Sequence changes in an 89-residue minibinder against an ABC transporter domain from Eubacteriales

The target is an ABC transporter from Eubacteriales; the sequence may represent one domain of it.
Target sequence: MLGKPRFKREDLVTFNFNIEGEIQKIDGVIYIVDAYGTFEQNEEPSYDIEAVYRGEVTLFKHVRESEVSERGM
Starting binder sequence: SKYRLEPSEYKILERDGKEILELLIDKIDKKTGKILVIYNVLIDVDSGEILSVSPWRFDKNGKPKPAQIIISSKEQKEIERVAREFLNQ

Computed backbone of the complex, before any changes:
């Protein structure tokens, strides 16, 4: 385990994501928690996050925990 | 739709006392028959919970690399439906 994940399914979060060369902050909901580094990296937990993007419900996959924060605290 | 989702390989893993189905689902271009993406899906066998859906493709040297890091919720649900149907056969 890469450390205890800070977030769980259904948590409301804000995350950073690189879109077309620009880092954007996006509000979303945790959908899947990857505490074991099953994709590309094994340095920290990652998350699949559900958000509305360009008017569609979209899944942003494997967002690193370091790029995620609690929404509306 | 321009593609189909087809299970290809699977194995059963044991992790933290749970049985986990590791299932590869190919996203295949209907026109060319080529594999566009391979989804590695982890499923809790007892509950049917989808634990992970990881997109990747093999490069020319056979090394996996990320394929899609943004997908529609609709495609995710199609992947999950196919995976659960496979589990329940």
């Amino acid at each position: 385990m890469l450390g205890k994940p800070r977030f769980k399914r259904e948590d409301l979060v804000t995350f950073n994501f690189n879109i077309e060369g620009e880092i954007q902050k996006i509000d979303g909901v945790i959908y899947i928690v990857d505490a074991y580094g099953t994709f590309e990296q094994n340095e920290e937990p990652s998350y699949d996050i559900e958000a509305v993007y360009r008017g569609e419900v979209t899944l942003f996959k494997h967002v690193r925990e370091s790029e995620v924060s609690e929404r509306g605290m | 739709s321009k593609y189909r989702l087809e299970p290809s390989e699977y194995k059963i893993l044991e992790r933290d006392g749970k049985e986990i189905l590791e299932l590869l689902i190919d996203k295949i271009d209907k026109k060319t028959g080529k594999i566009l993406v391979i989804y590695n899906v982890l499923i809790d066998v007892d509950s049917g919970e989808i634990l992970s859906v990881s997109p990747w493709r093999f490069d020319k040297n056979g090394k996996p690399k990320p394929a899609q890091i943004i997908i529609s919720s609709k495609e995710q649900k199609e992947i999950e439906r196919v995976a659960r149907e496979f589990l329940n056969q």
All structures and outcomes described here are computed; none has been measured in an experiment.

The first mutant combines V53S + W56Y, both in strand 4 of the binder. V53 makes a backbone hydrogen bond to target K61 and also rests against that lysine, while W56 has only a slight contact with target F39. The V53S + W56Y variant's grip on the target is predicted to be much tighter than before, and both substitutions are carried forward. S53 keeps the backbone hydrogen bond to K61 and adds side-chain hydrogen bonds to target D48 and K61; Y56 now lies against target T38 and F39. A likely reason is that serine's hydroxyl can hydrogen-bond with these charged residues, which valine's side chain cannot do. The two substitutions are not separated, so the gain belongs to the pair.

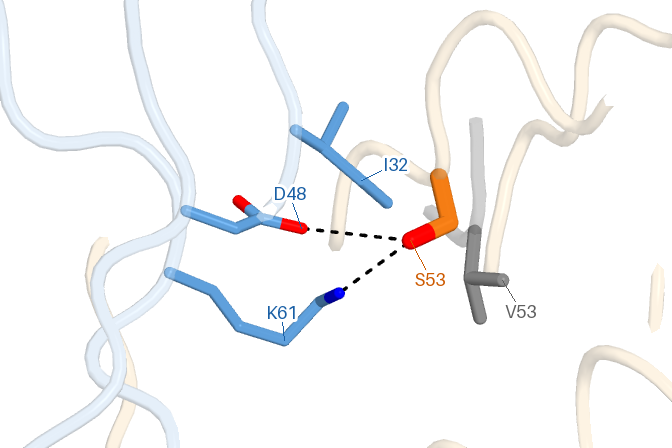
Close-up of V53S with target residues I32, D48 and K61; the old side chain is gray, the new one orange and the target's residues blue. In every panel, a dashed line is a polar contact in that particular model; some don't hold up in repeat predictions, and the text doesn't count them.

The next mutant carries K63L + Q68N, both in strand 5. K63 forms a salt bridge with target E40. Q68 touches target F17 and H62, and its side chain hydrogen-bonds to E67 and to the backbone of H62. The binder is altered by K63L + Q68N, and its modelled grip on the target is thereby greatly loosened; the best design so far is retained. Neither L63 nor N68 keeps a steady contact with the target. Leucine has no charge to pair with E40, and asparagine is shorter than glutamine, which probably explains the lost contacts, although the share of each substitution is unknown.

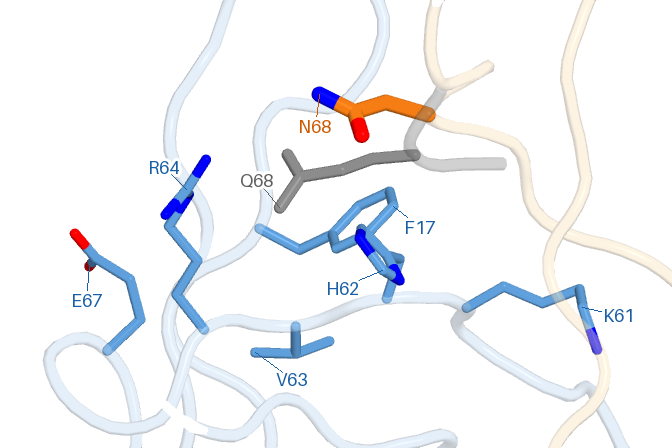
Close-up of Q68N with target residues F17, K61, H62, V63, R64 and E67.

K65N + I71W also falls in strand 5. K65 forms a salt bridge with target E40, and I71 pairs with target L59 through backbone hydrogen bonding while its side chain lies against K61. With K65N + I71W, the binder may well bind the target far less avidly, and neither substitution is kept. N65 has no steady contact, as expected of a side chain without a charge to offer E40. W71 reproduces the contacts of I71, so the local contacts do not show whether the larger side chain does harm. Elsewhere, binder residues I20 and L42 lose their contacts with target Y36.

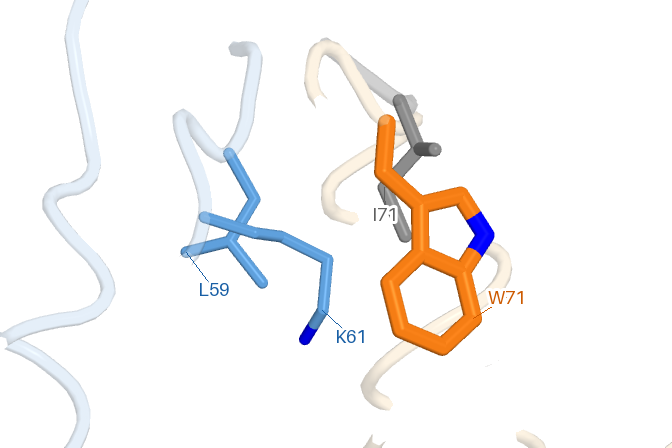
Close-up of I71W with target residues L59 and K61.

I20V + P55A changes one residue in strand 2 and one in strand 4. In the best design so far, I20 lies against target Y36, and P55 against target K61 and H62. The binder with I20V + P55A should bind the target far less avidly than the best design so far, which therefore stands. V20 has no steady contact, and A55 makes only a faint one with F39. Both new side chains are smaller than the old ones, so a loss of buried nonpolar surface is a plausible cause. The pair does not reveal which position matters more.

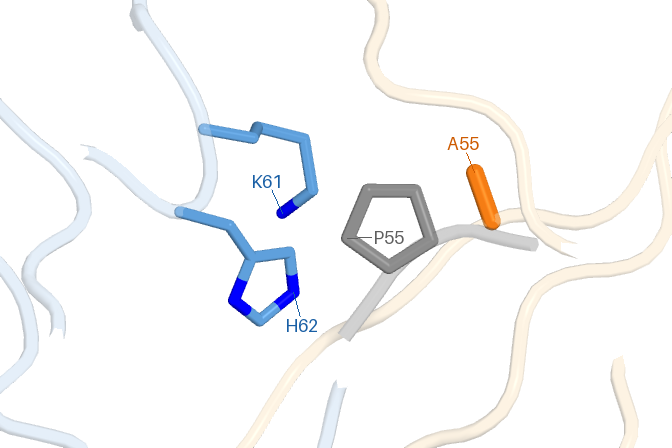
Close-up of P55A with target residues K61 and H62.

P55E + Y56M alters two neighbours in strand 4. P55 again sits against target K61 and H62, and Y56 against T38 and F39. Against the target, the P55E + Y56M variant performed much worse than the best design so far in the computed comparison, and it is set aside. E55 has only a marginal contact with K61, even though their charges are opposite, and M56 has no steady contact at all. Methionine lacks the aromatic ring that tyrosine places against T38 and F39, which may contribute. The binder's S53 also loses its side-chain hydrogen bond to K61.

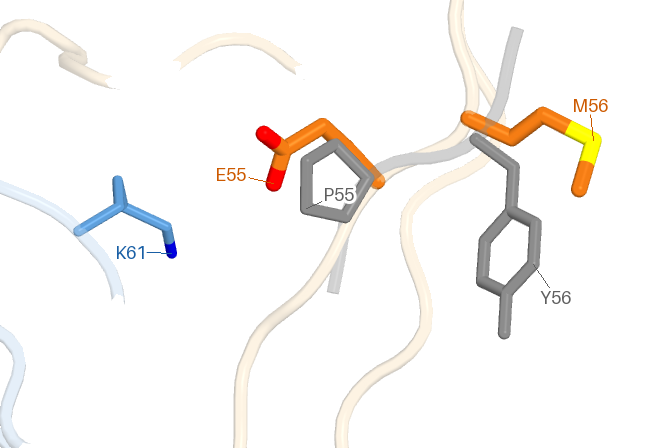
Close-up of P55E and Y56M with target residue K61, the old binder being laid onto the new pose.

R15L + I50V affects strand 1 and a loop. R15 rests against target Y36, and I50 has a slight contact with target I32. Here R15L + I50V keeps predicted binding steady, and the best design so far remains the reference. L15 still lies against Y36, whereas V50 has no steady contact. Leucine's nonpolar side chain can plausibly cover an aromatic ring about as well as the carbon chain of arginine. Two other binder residues, I20 and L51, lose contact with Y36, apparently at little cost.

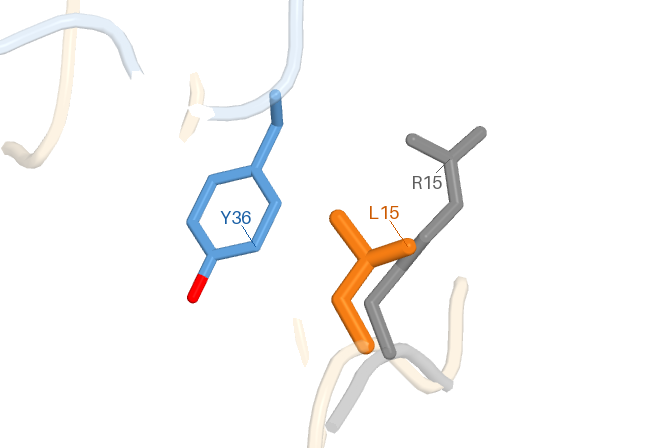
Close-up of R15L with target residue Y36.

D46K + S54K introduces two lysines, one in a loop and one in strand 4. D46 has no steady contact with the target, while S54 hydrogen-bonds to target D34. The D46K + S54K variant's grip on the target is predicted to be tighter than before, and both substitutions join the best design so far. K54 forms a salt bridge with D34 and lies against H62, and the neighbouring S52 gains a hydrogen bond to D34. The attraction between lysine and the negatively charged D34 is the likely reason. K46 touches nothing steadily, so its part in the gain cannot be read from the contacts. The salt bridge between binder K65 and target E40 is lost here, yet the prediction improves.

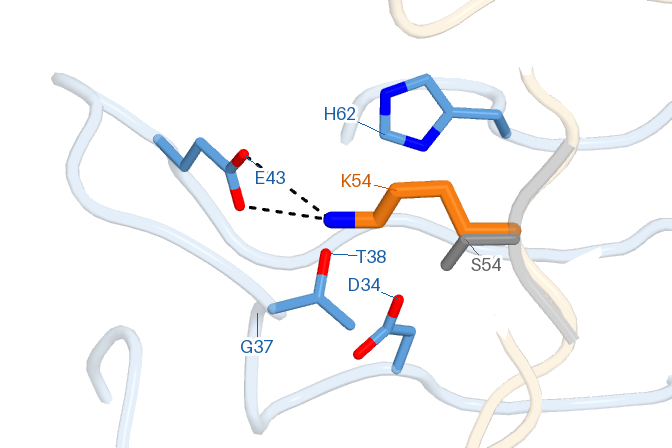
Close-up of S54K with target residues D34, G37, T38, E43 and H62.

S53P + E80L pairs a strand 4 position with one in helix 1. S53 has both backbone and side-chain hydrogen bonds to target K61; E80 hydrogen-bonds to target Y31 and lies against it. The binder is altered by S53P + E80L, and its grip on the target is thereby greatly loosened, according to the prediction. The mutant is not carried forward. The model does not settle on a reliable placement of this binder, so its new contacts cannot be described. Neither proline nor leucine has a side chain able to hydrogen-bond, which may deprive both sites of their polar contacts.

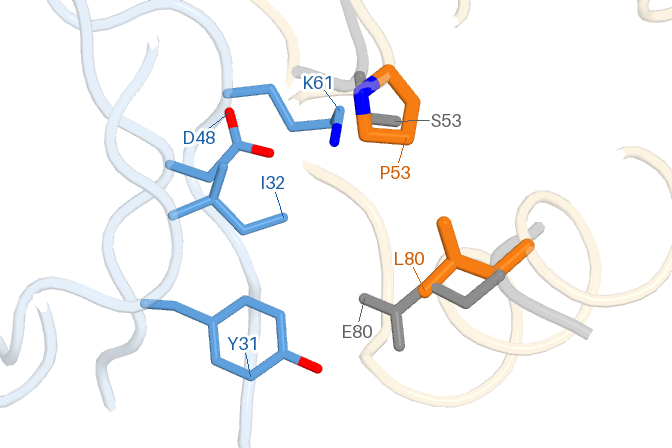
Close-up of S53P and E80L with target residues Y31, I32, D48 and K61.

K18R + I50V touches strand 2 and a loop. K18 sits against target Y36, and I50 has a slight contact with target I32. With K18R + I50V, the binder may well bind the target just as before, so the best design so far is unchanged. R18 makes a weaker contact with Y36, and V50 keeps the slight contact with I32. Both substitutions are conservative, one preserving positive charge and the other a nonpolar side chain, which fits the steady result.

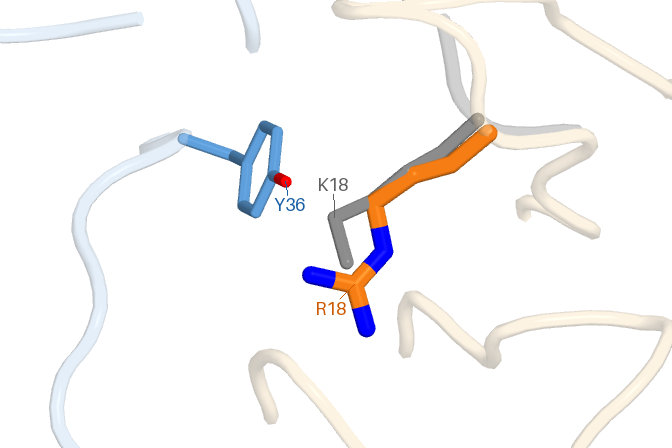
Close-up of K18R with target residue Y36.

P55S + Q76N combines strand 4 with helix 1. P55 lies against target K61 and H62. Q76 contacts target Y31 and L59 and hydrogen-bonds to K61. The binder with P55S + Q76N should bind the target far less avidly than the best design so far, and both substitutions are dropped. S55 still touches K61 and gains backbone and side-chain hydrogen bonds to H62. N76 hydrogen-bonds to Y31 and stays against L59, but loses its bond to K61. Asparagine's shorter side chain may be unable to maintain all the contacts of glutamine. The new bonds at S55 evidently do not compensate, though the pair leaves the main cause open.

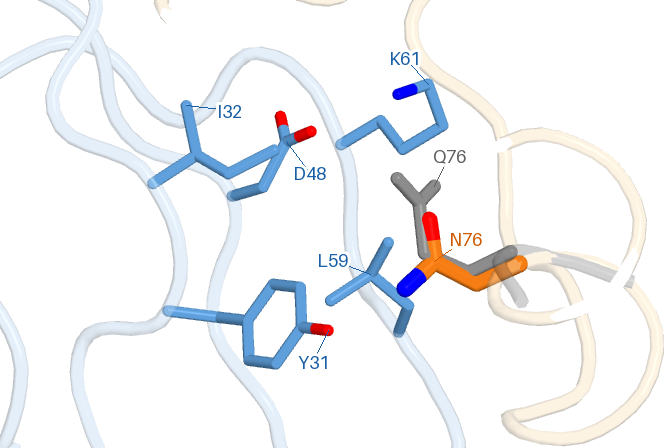
Close-up of Q76N with target residues Y31, I32, D48, L59 and K61.

D16E + P66G lies in a loop and in strand 5. D16 rests against target M1, and P66 has slight contacts with target Q41 and H62. Against the target, the D16E + P66G variant performed worse than the best design so far in the computed comparison, and it is not adopted. E16 keeps the contact with M1, while G66 has only a slight one with E40. Glycine has no side chain to cover the target, a plausible weakness at position 66. Binder Q68 also loses its hydrogen bond to E67.

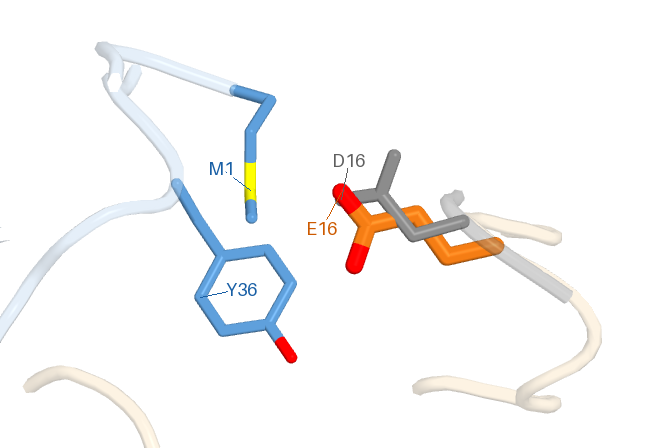
Close-up of D16E with target residues M1 and Y36.

Q68H + I70L changes two strand 5 residues. Q68 contacts target F17 and H62 and hydrogen-bonds to E67 and to the backbone of H62; I70 lies against target F17, I19 and F60. Here Q68H + I70L sharply lowers predicted binding, and the best design so far is kept. H68 retains only its contact with H62, and L70 now meets Y53, T58 and F60 instead of F17 and I19. Histidine lacks the side-chain amide of glutamine, which may explain the missing hydrogen bonds. The contribution of the leucine remains unresolved.

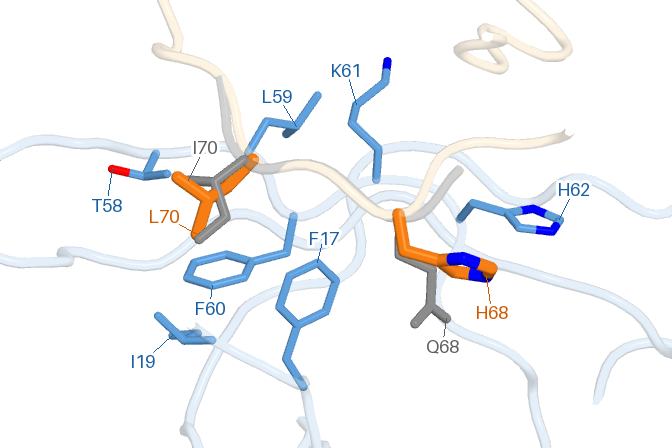
Close-up of I70L and Q68H with target residues F17, I19, T58, L59, F60, K61 and H62.

S53Q + Q68W spans strands 4 and 5. S53 hydrogen-bonds to target K61 through backbone and side chain, and Q68 has the contacts with F17, H62 and E67 already described. The S53Q + Q68W variant's grip on the target is predicted to be much looser than before, and neither substitution is retained. The modelled placement is too uncertain for any new contact to be read. Both new side chains are larger than those they replace, so crowding is a possible cause, but the contacts cannot confirm it.

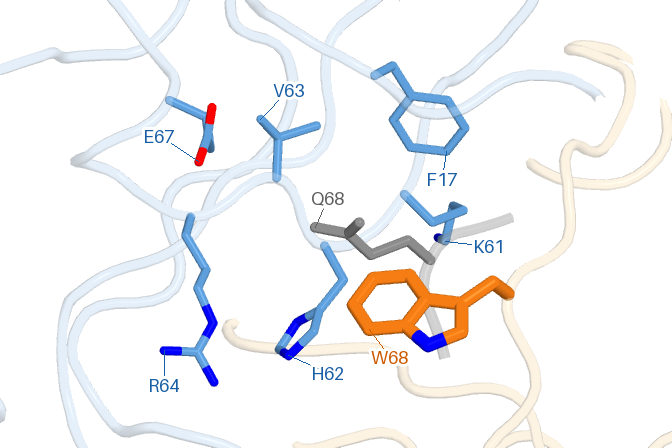
Close-up of Q68W with target residues F17, K61, H62, V63, R64 and E67.

I71L + S72Q alters the end of strand 5. I71 pairs with target L59 through backbone hydrogen bonds and lies against K61, while S72 has slight contacts with V57 and T58. The binder is altered by I71L + S72Q, and its modelled grip on the target is thereby greatly loosened; the best design so far stands. L71 keeps the contacts of I71, and Q72 even gains a hydrogen bond to target E56. The contacts at these two positions therefore do not explain the result. Elsewhere, S53 loses its side-chain hydrogen bond to K61, which may be part of the cost.

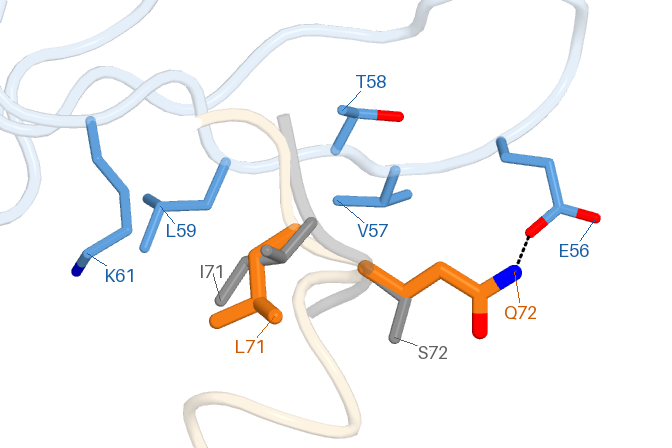
Close-up of I71L and S72Q with target residues E56, V57, T58, L59 and K61.

P66I is a single substitution in strand 5. P66 has only slight contacts with target Q41 and H62. With P66I, the binder may well bind the target more avidly, and the substitution is carried forward. I66 lies firmly against H62, and binder K54 gains a side-chain hydrogen bond to the backbone of target Y36, though it no longer rests against H62. Isoleucine's larger nonpolar side chain probably offers H62 more surface. Because nothing else changes, the predicted gain can be assigned to this substitution.

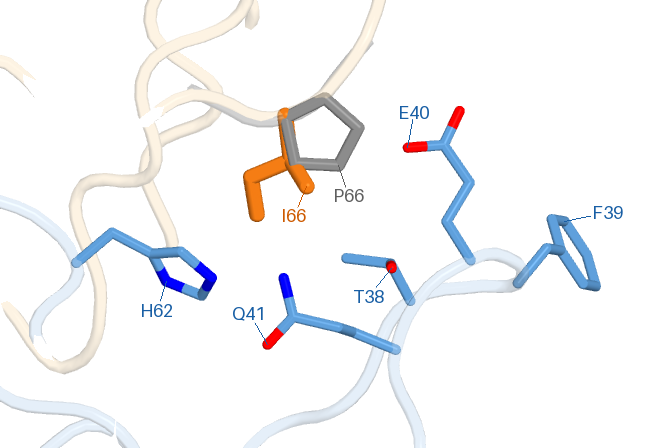
Close-up of P66I with target residues T38, F39, E40, Q41 and H62.

E80Y is a single substitution in helix 1. E80 hydrogen-bonds to target Y31 and lies against it. The binder with E80Y should bind the target less avidly than the best design so far, so E80 is retained. Y80 sits against Y31 and I32 but no longer hydrogen-bonds to Y31. At the start of the helix, S73 also loses its backbone hydrogen bonding and its contact with target V57. The added aromatic surface apparently does not repay these polar losses.

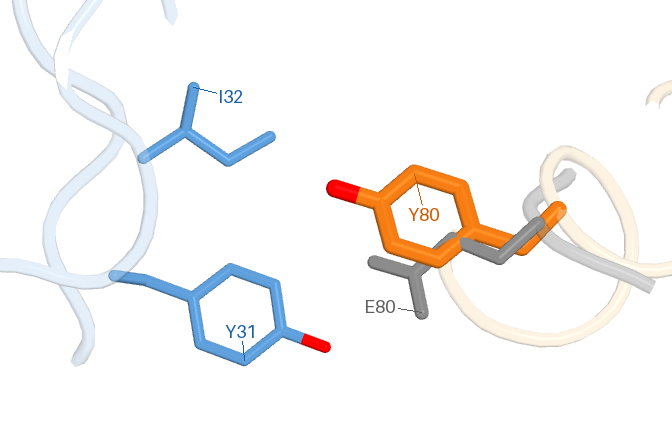
Close-up of E80Y with target residues Y31 and I32.

The best design overall carries V53S + W56Y + D46K + S54K + P66I, and its predicted binding is much stronger than that of the starting binder.
Final binder sequence: SKYRLEPSEYKILERDGKEILELLIDKIDKKTGKILVIYNVLIDVKSGEILSSKPYRFDKNGKPKIAQIIISSKEQKEIERVAREFLNQ

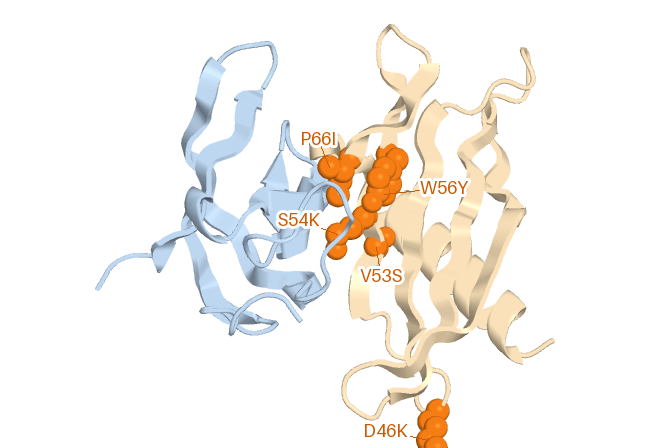
The whole final complex, with the target in pale blue, the binder in pale orange and the side chains that differ from the start shown as orange spheres.

Taken together, the predictions favor a binder that lays strands 4 and 5 and helix 1 against the target, matching polar groups to its charged residues and nonpolar side chains to its hydrophobic ones. At position 53, a small hydroxyl side chain suits target K61 and D48; proline and glutamine both accompany large predicted losses. At position 54, lysine suits the negative charge of D34. At position 66, the evidence is clearer: isoleucine against H62 is favored on its own, whereas glycine accompanies a loss.

Several residues appear best left alone. Q68 serves F17, H62 and E67 together, and asparagine, histidine and tryptophan all coincide with large losses. P55 fares no better as alanine, glutamate or serine. I70 meets a nonpolar patch that includes F17, I19 and F60, and I71 pairs with L59; the substitutions tried at both accompany losses, even where the contacts of I71 persist. Q76 seems to need its full length, and E80 its hydrogen bond to Y31, the latter supported by a single substitution. An aromatic residue at position 56 looks preferable to methionine. Apart from positions 66 and 80, these lessons rest on paired substitutions and remain tentative.

The edge of the interface near Y36 and I32 is more forgiving, since R15L, K18R and I50V leave the prediction about level in the pairs tried. The role of K63 and K65 is less certain: replacing either with an uncharged residue accompanies a large loss, yet neither has its salt bridge to E40 in the final model. What the predictions advise against is shortening or enlarging side chains that already make several contacts, and giving up hydrogen bonds to K61, H62 or Y31 for bulk alone.